Scientist: How does a minibinder grip a site made largely of loops, where aromatic and aliphatic patches sit among charged side chains? The target is a bacterial RNA-binding protein.

Target sequence: MKLWLMKSEPDVFSIQDLARDRTTTWEGVRNYQARNFMRDDMKVGDLVLYYHSNADPSGVAGVARVAKLAYPDPTQFDPKSEYYDEGSPKDDPRWLMVDVEFVEAFDEVVSLDRLKSDKALDGMLVIKKGQRLSVQPVEKKHFARVLKLAGAKTKL

Starting binder, 63 residues: QSYRRRLFRLMLEYQKAVEAAFPIEDQVYLFEPFKRIVENNGVEVSEEDLRREFERLLRIMDR

Predicted structure:
Amino acid sequence: MKLWLMKSEPDVFSIQDLARDRTTTWEGVRNYQARNFMRDDMKVGDLVLYYHSNADPSGVAGVARVAKLAYPDPTQFDPKSEYYDEGSPKDDPRWLMVDVEFVEAFDEVVSLDRLKSDKALDGMLVIKKGQRLSVQPVEKKHFARVLKLAGAKTKL
Amino acid sequence: QSYRRRLFRLMLEYQKAVEAAFPIEDQVYLFEPFKRIVENNGVEVSEEDLRREFERLLRIMDR
């Protein structure tokens, strides 16, 4: 089992929206590294730290799980979408999405400031300055530490 | 043709260059290297407009 962190703006789709809907498509990924993680490495059942980005506070808001493996993201073909990619061939789509399902919403977001101040999380990609990867791997020790900080019910 | 579509394509090339040059923990996307790629490809755009578009493309990649 691999462990992940995935970023969403809560004004777009929060952990509470995921709890309501139970599952969602993870569309709009336009970073090759993030696409490759979804295509090559994710498995159904992999746990995900659900990260609220561009928020007050930004931070880990809950846990999700990979529910469906990578398949073509239709927004790449929609000229009205901000994710449109004119150069993506229809017979070999460049961009993929996965589905994720709700596992847990934390009582309080584990803020980015809290993550940065915890020495056990040193090296976690999300706290590194300039890191913009919206789908990223998480080491087991870091995932477990975040769950502990959150007082989470989810267990590895 | 709109320079936005050309800049999107150049951002994809910039991503490949960063991924080839750096391990995941060191991958950062900076304006000056992107500007050099844009200049080397002959795209005519003001620096102000290029900064705005760079930030928009970063947000797309960061979502």
């Amino acid at each position: 089992m691999k462990l992940w962190l995935m970023k969403s703006e809560p004004d777009v789709f929060s952990i509470q929206d995921l709890a309501r809907d139970r599952t969602t498509t993870w569309e709009g990924v336009r970073n090759y590294q993030a696409r490759n993680f979804m295509r090559d490495d994710m498995k159904v059942g992999d746990l995900v730290l659900y990260y609220h980005s561009n928020a007050d506070p930004s931070g880990v808001a809950g846990v999700a799980r990979v529910a469906k493996l990578a398949y073509p993201d239709p927004t790449q073909f929609d000229p009205k979408s901000e994710y449109y990619d004119e150069g993506s061939p229809k017979d070999d789509p460049r961009w993929l999405m996965v589905d994720v399902e709700f596992v847990e919403a934390f009582d309080e977001v584990v803020s980015l400031d809290r993550l940065k101040s915890d020495k056990a999380l040193d090296g976690m990609l999300v706290i590194k300055k300039g890191q913009r990867l919206s789908v990223q791997p998480v080491e087991k020790k870091h995932f477990a530490r975040v769950l502990k900080l959150a007082g989470a019910k989810t267990k590895l | 043709q709109s320079y936005r579509r050309r800049l999107f394509r150049l951002m994809l090339e910039y991503q490949k260059a960063v991924e080839a040059a750096f391990p995941i923990e060191d991958q950062v996307y900076l304006f000056e290297p992107f500007k050099r790629i844009v200049e080397n490809n002959g795209v005519e755009v003001s620096e102000e407009d290029l900064r705005r578009e760079f930030e928009r493309l970063l947000r797309i990649m960061d979502r």

Colleague: It has to cover those patches while satisfying the polar groups around them, here using its first and third helices and a loop. All structures and outcomes we discuss are computed, not measured.

Scientist: The first step pairs M61I with D62S. Met61 only grazes the target, and Asp62 rests against target Arg132.

Colleague: The pair ranks better and becomes the incumbent, the design that substitutions are made on and compared with. Ile61 packs against target Arg30, and Ser62 stays on Arg132. Closer packing may help, but neither change is isolated.

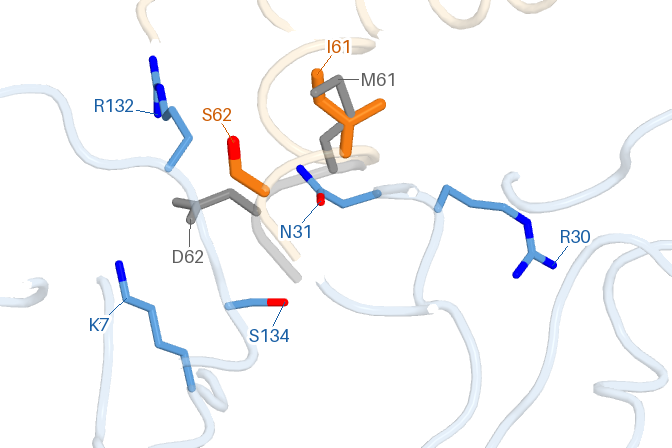
M61I and D62S near target Arg30 and Arg132, with old side chains gray, new ones orange and target residues blue. Each close-up shows one of several predicted models, with close polar atoms joined by dashes; the description keeps to bonds found in a majority of the models.

Scientist: What about F8N with E25H? Phe8 lies against target Arg30 and Asp85, and Glu25 against Lys128.

Colleague: Computed binding goes down sharply. His25 reaches target Leu125, but Asn8 has no stable partner. Losing the ring's broad surface is a plausible contributor.

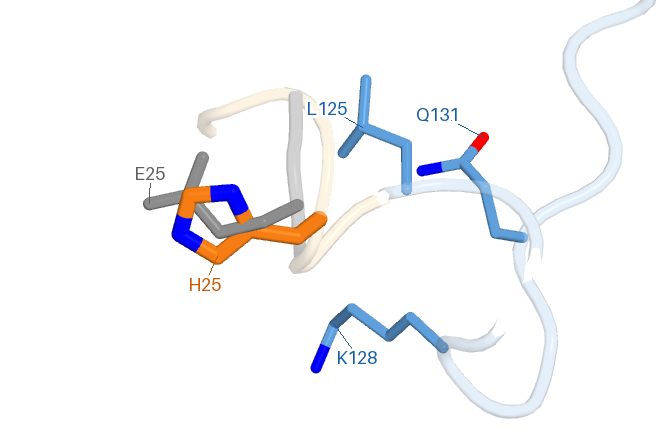
E25H beside target Leu125, Lys128 and Gln131.

Scientist: And E25M alone, replacing that glutamate against target Lys128?

Colleague: It ranks worse. Met25 touches target Gly123 and Leu125, and its backbone hydrogen-bonds to Lys128. An acid probably suits the neighbouring lysine better than extra hydrophobic surface does.

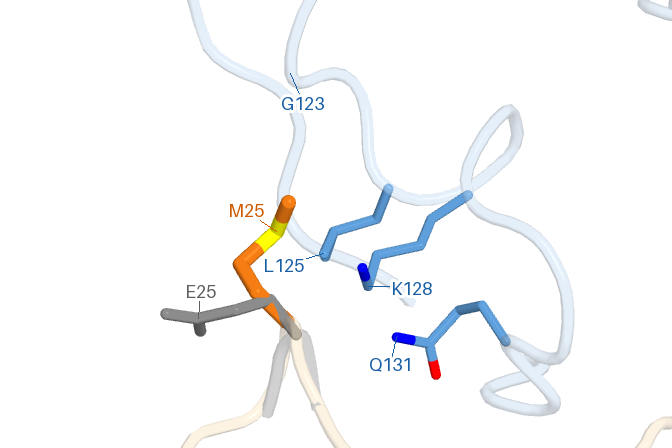
E25M with target Gly123, Leu125 and Lys128.

Scientist: Q27N shortens an amide that hydrogen-bonds to target Gln33. What happens?

Colleague: The modelled interaction gets weaker. Asn27 still bonds to Gln33, so the contacts offer no clear explanation.

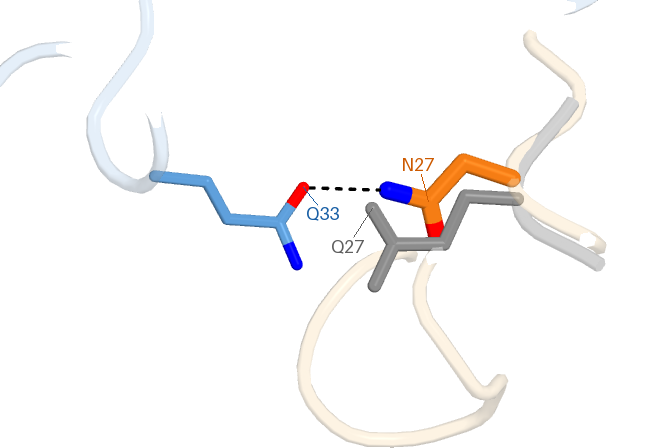
Q27N next to target Gln33.

Scientist: Next come I24G and I61Q. Ile24 nestles against target Phe37 and Leu133, with a backbone hydrogen bond to Gln131, while Ile61 touches target Arg30.

Colleague: The modelled interface deteriorates badly. Gln61 keeps the Arg30 contact, whereas Gly24 holds on to nothing. Uncovering the hydrophobic patch is the likelier cause, though both changed together.

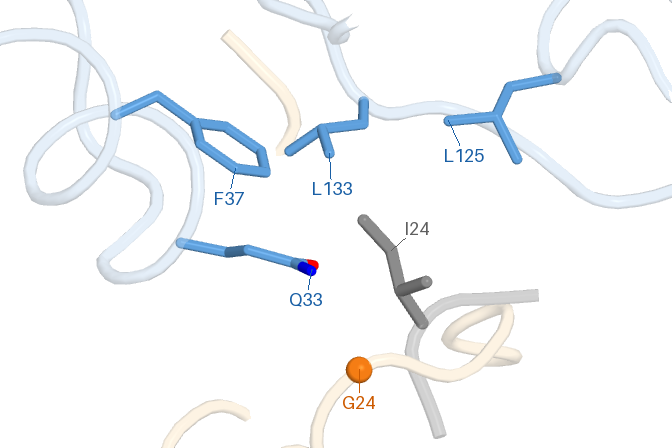
I24G by target Phe37, Leu125 and Leu133.

Scientist: What does L12D do, where the leucine sits on target Trp95?

Colleague: It is predicted to weaken binding greatly. Asp12 hydrogen-bonds to target Tyr32 but gives up the tryptophan. That bond probably cannot repay the cost of stripping water from a carboxylate beside aromatic rings.

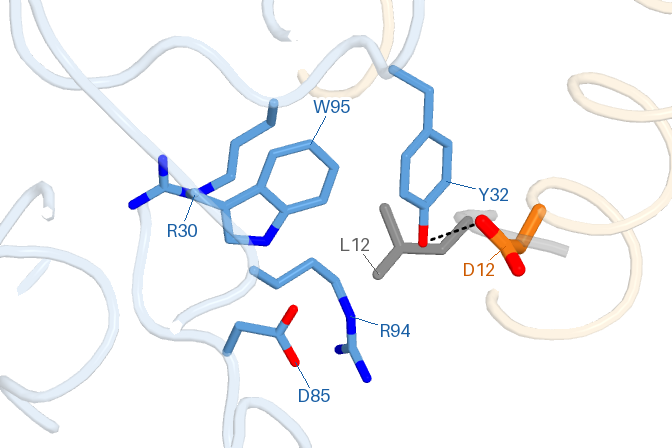
L12D among target Tyr32, Asp85 and Trp95.

Scientist: Then E19N, in the first helix, where Glu19 leans on target Gln33?

Colleague: Computed binding goes up, and Asn19 joins the incumbent. It keeps the Gln33 contact, and binder Leu12 regains contact with target Tyr32. A shorter, neutral side chain may let the helix settle more snugly.

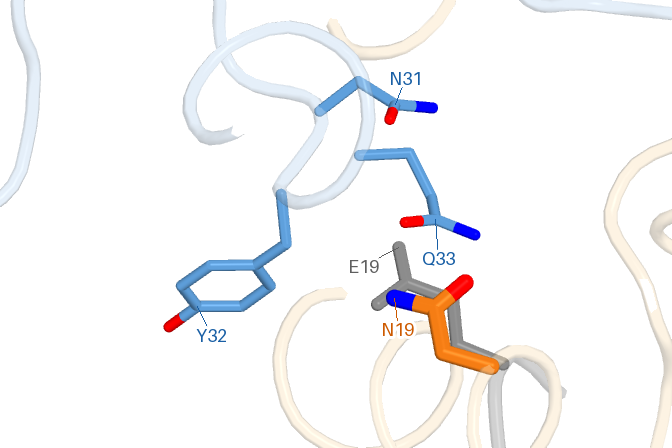
E19N alongside target Asn31, Tyr32 and Gln33.

Scientist: Take Q15L with I60E. Gln15 hydrogen-bonds to the target backbone at Arg30 and Tyr32, and Ile60 lies on target Arg30 and Tyr83.

Colleague: That ranks far worse, and the binder cannot be placed reliably, so the new contacts are unknown. Leucine's side chain cannot hydrogen-bond, and glutamate puts a charge at a packing position. Either could be responsible.

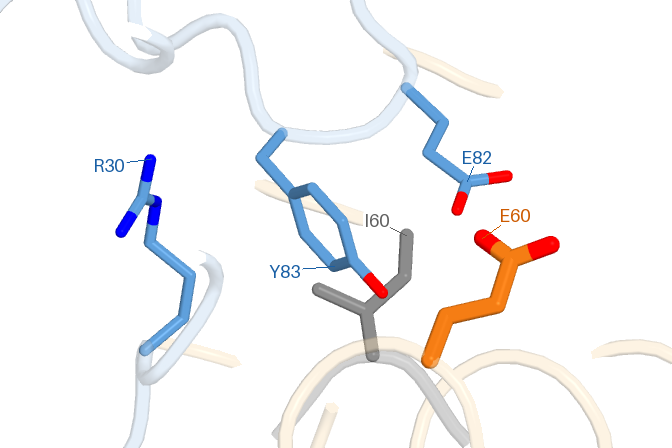
I60E with target Arg30, Glu82 and Tyr83.

Scientist: How do R5P and A21E fare? Arg5 forms a salt bridge with target Glu86, and Ala21 has no lasting contact.

Colleague: The modelled interaction gets weaker. Pro5 only brushes Glu86, and Glu21 finds no partner. The lost charge pairing may account for it.

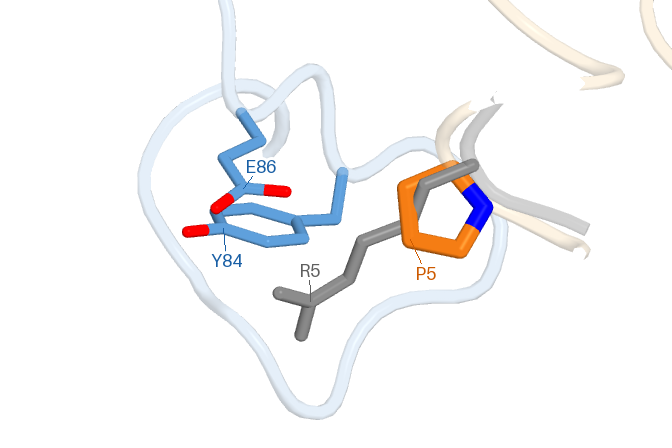
R5P near target Tyr84 and Glu86.

Scientist: L12I swaps the leucine on target Tyr32 and Trp95 for its isomer. What is the effect?

Colleague: It ranks worse. Ile12 still touches both rings, so its own contacts do not explain the drop. Elsewhere, binder Ile61 loses a backbone hydrogen bond to target Asn31, and binder Glu25 gains one to target Lys128. Branching closer to the backbone may shift how the helix sits.

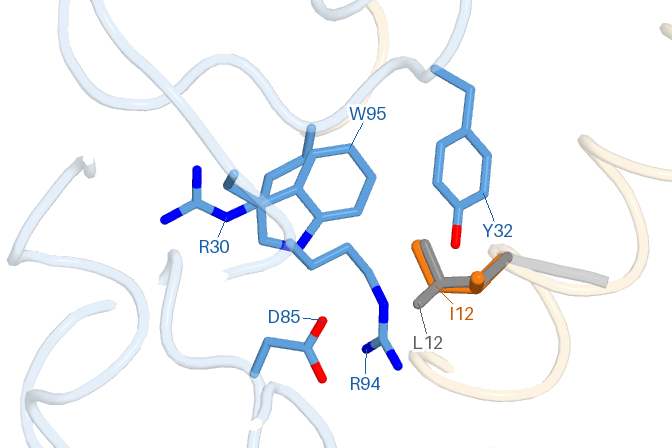
L12I among target Tyr32, Asp85 and Trp95.

Scientist: In the binder's loop, neither Pro23 nor Asp26 steadily touches the target. What of P23G with D26P?

Colleague: They are predicted to strengthen binding, and both enter the incumbent. The Gly23 backbone hydrogen-bonds to target Gln33, and Pro26 lies along target Lys128 through Gln131. Binder Ile24 also reaches target Leu125, and Glu25 forms a salt bridge with target Lys128. Freedom at one position and rigidity at the other may together fit the loop to this surface.

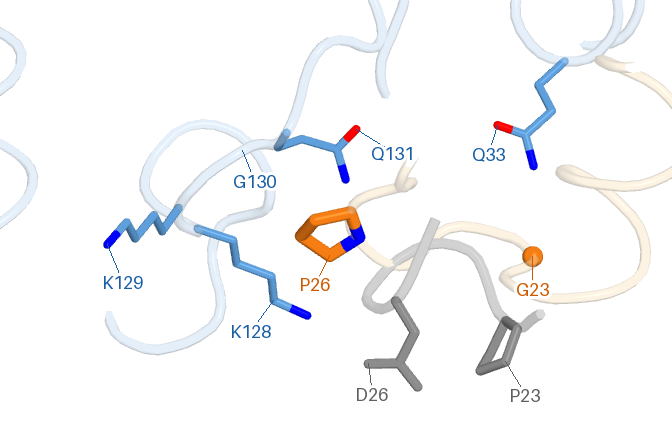
P23G and D26P by target Gln33 and Lys128 through Gln131, with the old binder overlaid on the new pose.

Scientist: Now R5P with P26L. Arg5 rests on target Tyr84 and Glu86, and Pro26 on the stretch you just described.

Colleague: Computed binding drops steeply. Both new residues merely skim the target. Leucine probably cannot copy proline's compact fit, although Pro5 may share the blame.

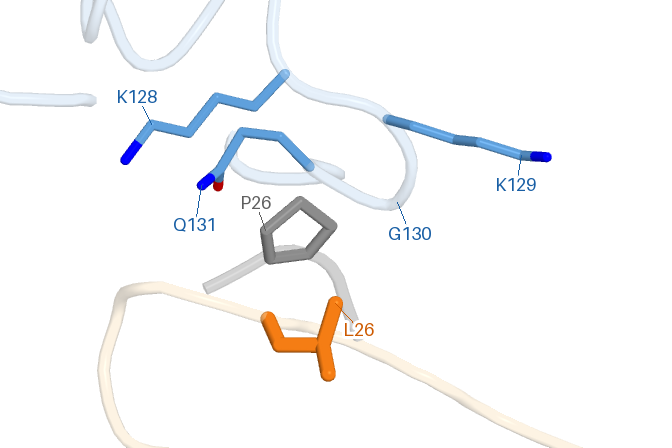
P26L beside target Lys128 through Gln131.

Scientist: And K16P with G23Q? Lys16 lies against target Tyr32, and Gly23 has its backbone bond to target Gln33.

Colleague: The design ranks far worse. Both contacts go, and binder Ile24 leaves target Phe37 and Leu125. Proline, lacking a backbone NH, may distort the helix, while glutamine may reshape the loop.

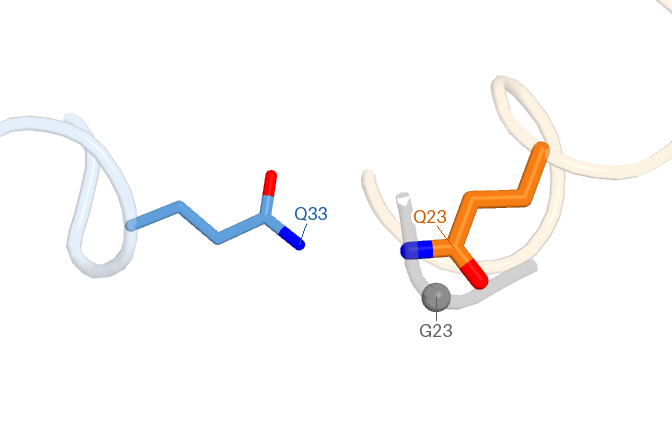
G23Q near target Gln33, with the old binder overlaid on the new pose.

Scientist: The next step combines F8H and S62T. Phe8 touches target Arg30 and Asp85, and Ser62 touches target Arg132.

Colleague: The modelled interface deteriorates. Thr62 stays on Arg132, but His8 keeps only Asp85. As with Asn8, a smaller, more polar group seems to cover less, though neither was tried alone.

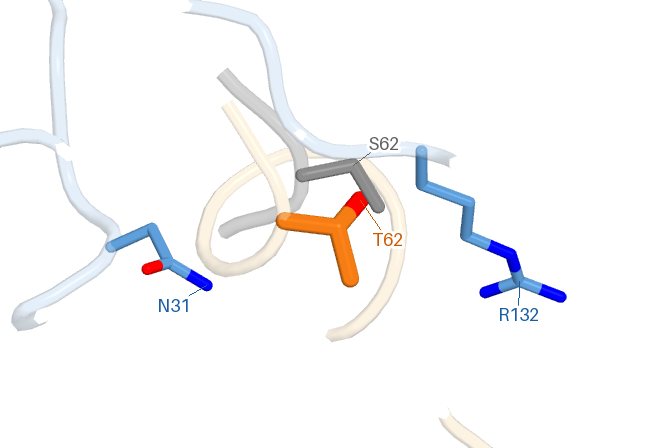
S62T with target Asn31 and Arg132.

Scientist: What about G23N by itself, at the backbone bond to target Gln33?

Colleague: The modelled interaction gets much weaker. The bond survives, and binder Pro26 loses target Lys129, a small change for so large an effect. Perhaps the loop needs backbone angles that glycine adopts most easily.

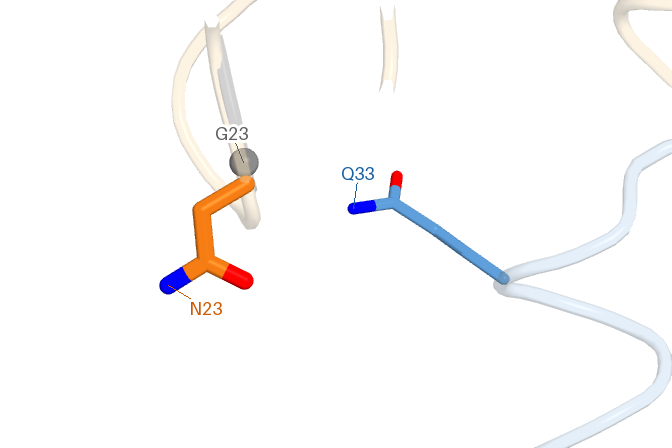
G23N beside target Gln33.

Scientist: I24Q changes the residue lying on target Phe37, Leu125 and Leu133. How does it rank?

Colleague: Far worse. Gln24 makes only glancing contact and loses the backbone bond to target Gln131. This single substitution supports what Gly24 suggested: the patch seems to need hydrophobic bulk.

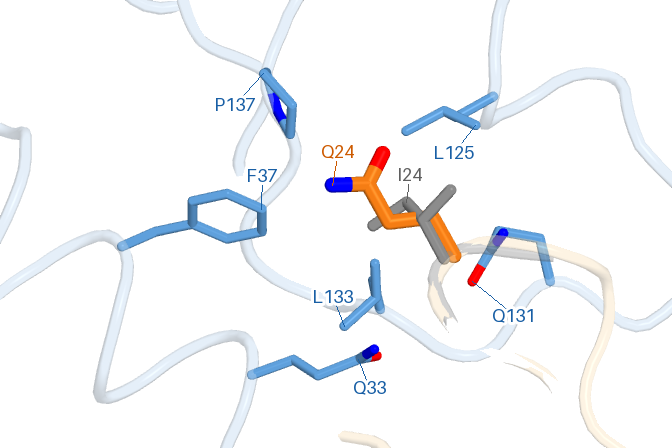
I24Q among target Phe37, Leu125, Gln131 and Leu133.

Scientist: And G23T, again replacing the glycine bonded to target Gln33?

Colleague: Computed binding goes down a long way. The bond persists, but binder Ile24 loses target Leu125, Glu25 its salt bridge, and Pro26 its contact with target Lys129. A side chain here appears to disturb the neighbouring residues.

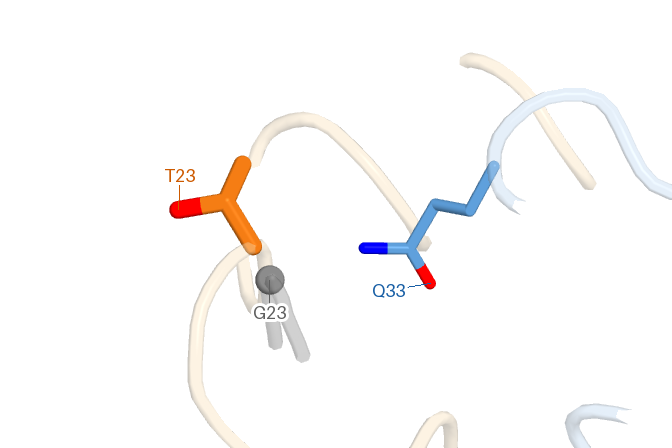
G23T next to target Gln33.

Scientist: What does I61S do? In the incumbent, Ile61 engages target Asn31 through its backbone.

Colleague: Predicted binding is essentially unchanged, and the incumbent keeps Ile61. Ser61 makes the same hydrogen bond. Isoleucine's packing on target Arg30 is already absent after the loop changes, so this side chain probably matters little now.

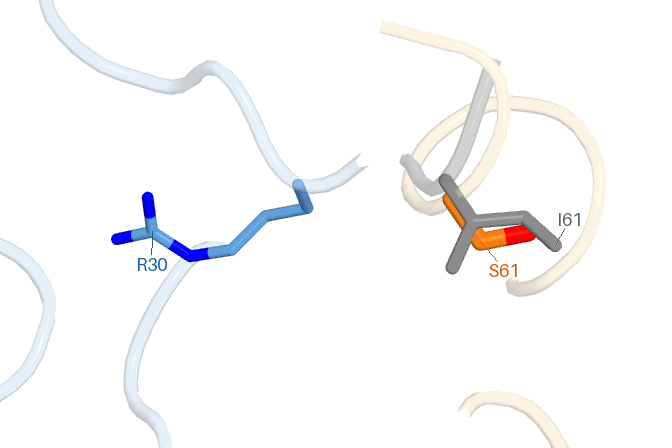
I61S near target Arg30.

Scientist: Consider R9D with P26I. Arg9 currently has no stable partner, and Pro26 lines target Lys128 through Gln131.

Colleague: The pair is predicted to weaken binding severely. Asp9 sits close to target Asp85, Ile26 makes no lasting contact, and binder Gly23 and Gln27 lose their bonds to target Gln33. Charge repulsion and a displaced loop could both contribute.

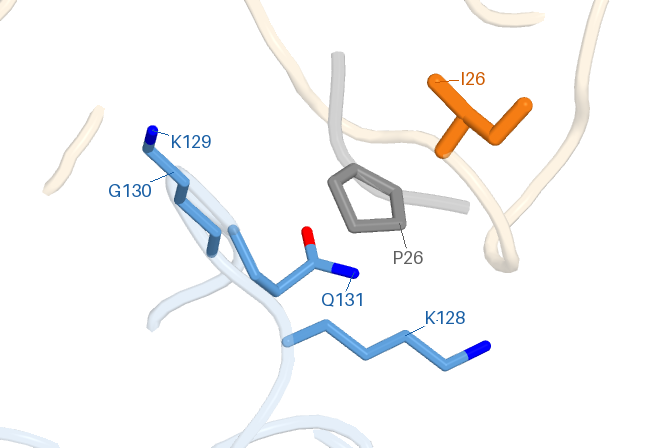
P26I by target Lys128 through Gln131.

Scientist: Which design comes out best overall?

Colleague: The one carrying E19N, P23G, D26P, M61I and D62S. It ranks far better than the start, and its interface is predicted with confidence.

Final sequence: QSYRRRLFRLMLEYQKAVNAAFGIEPQVYLFEPFKRIVENNGVEVSEEDLRREFERLLRIISR

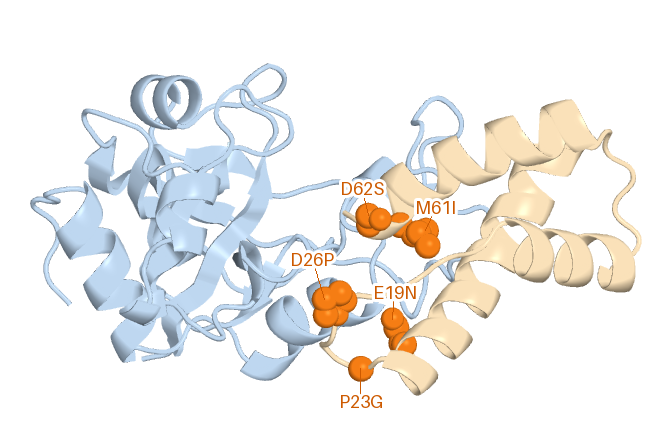
The final complex, with the target pale blue, the binder pale orange and side chains that differ from the start as orange spheres.

Scientist: So what does this target want from a binder?

Colleague: The predictions favor a closely fitted loop: glycine at 23, hydrophobic Ile24 on target Phe37, Leu125 and Leu133, an acid at 25 for target Lys128, proline at 26, and glutamine rather than asparagine at 27.

On the first helix they favor leucine at 12, even over isoleucine, against target Tyr32 and Trp95, and a small neutral amide at 19. Paired substitutions suggest, less firmly, keeping Arg5 near target Glu86, aromatic Phe8, Gln15 for bonds to the target backbone, Lys16 on target Tyr32, and Ile60 on target Arg30 and Tyr83. Position 61 tolerates serine.

They disfavor polar residues on the hydrophobic patches and the side chains tried at 23, and probably also proline in the first helix or an acid facing target Asp85.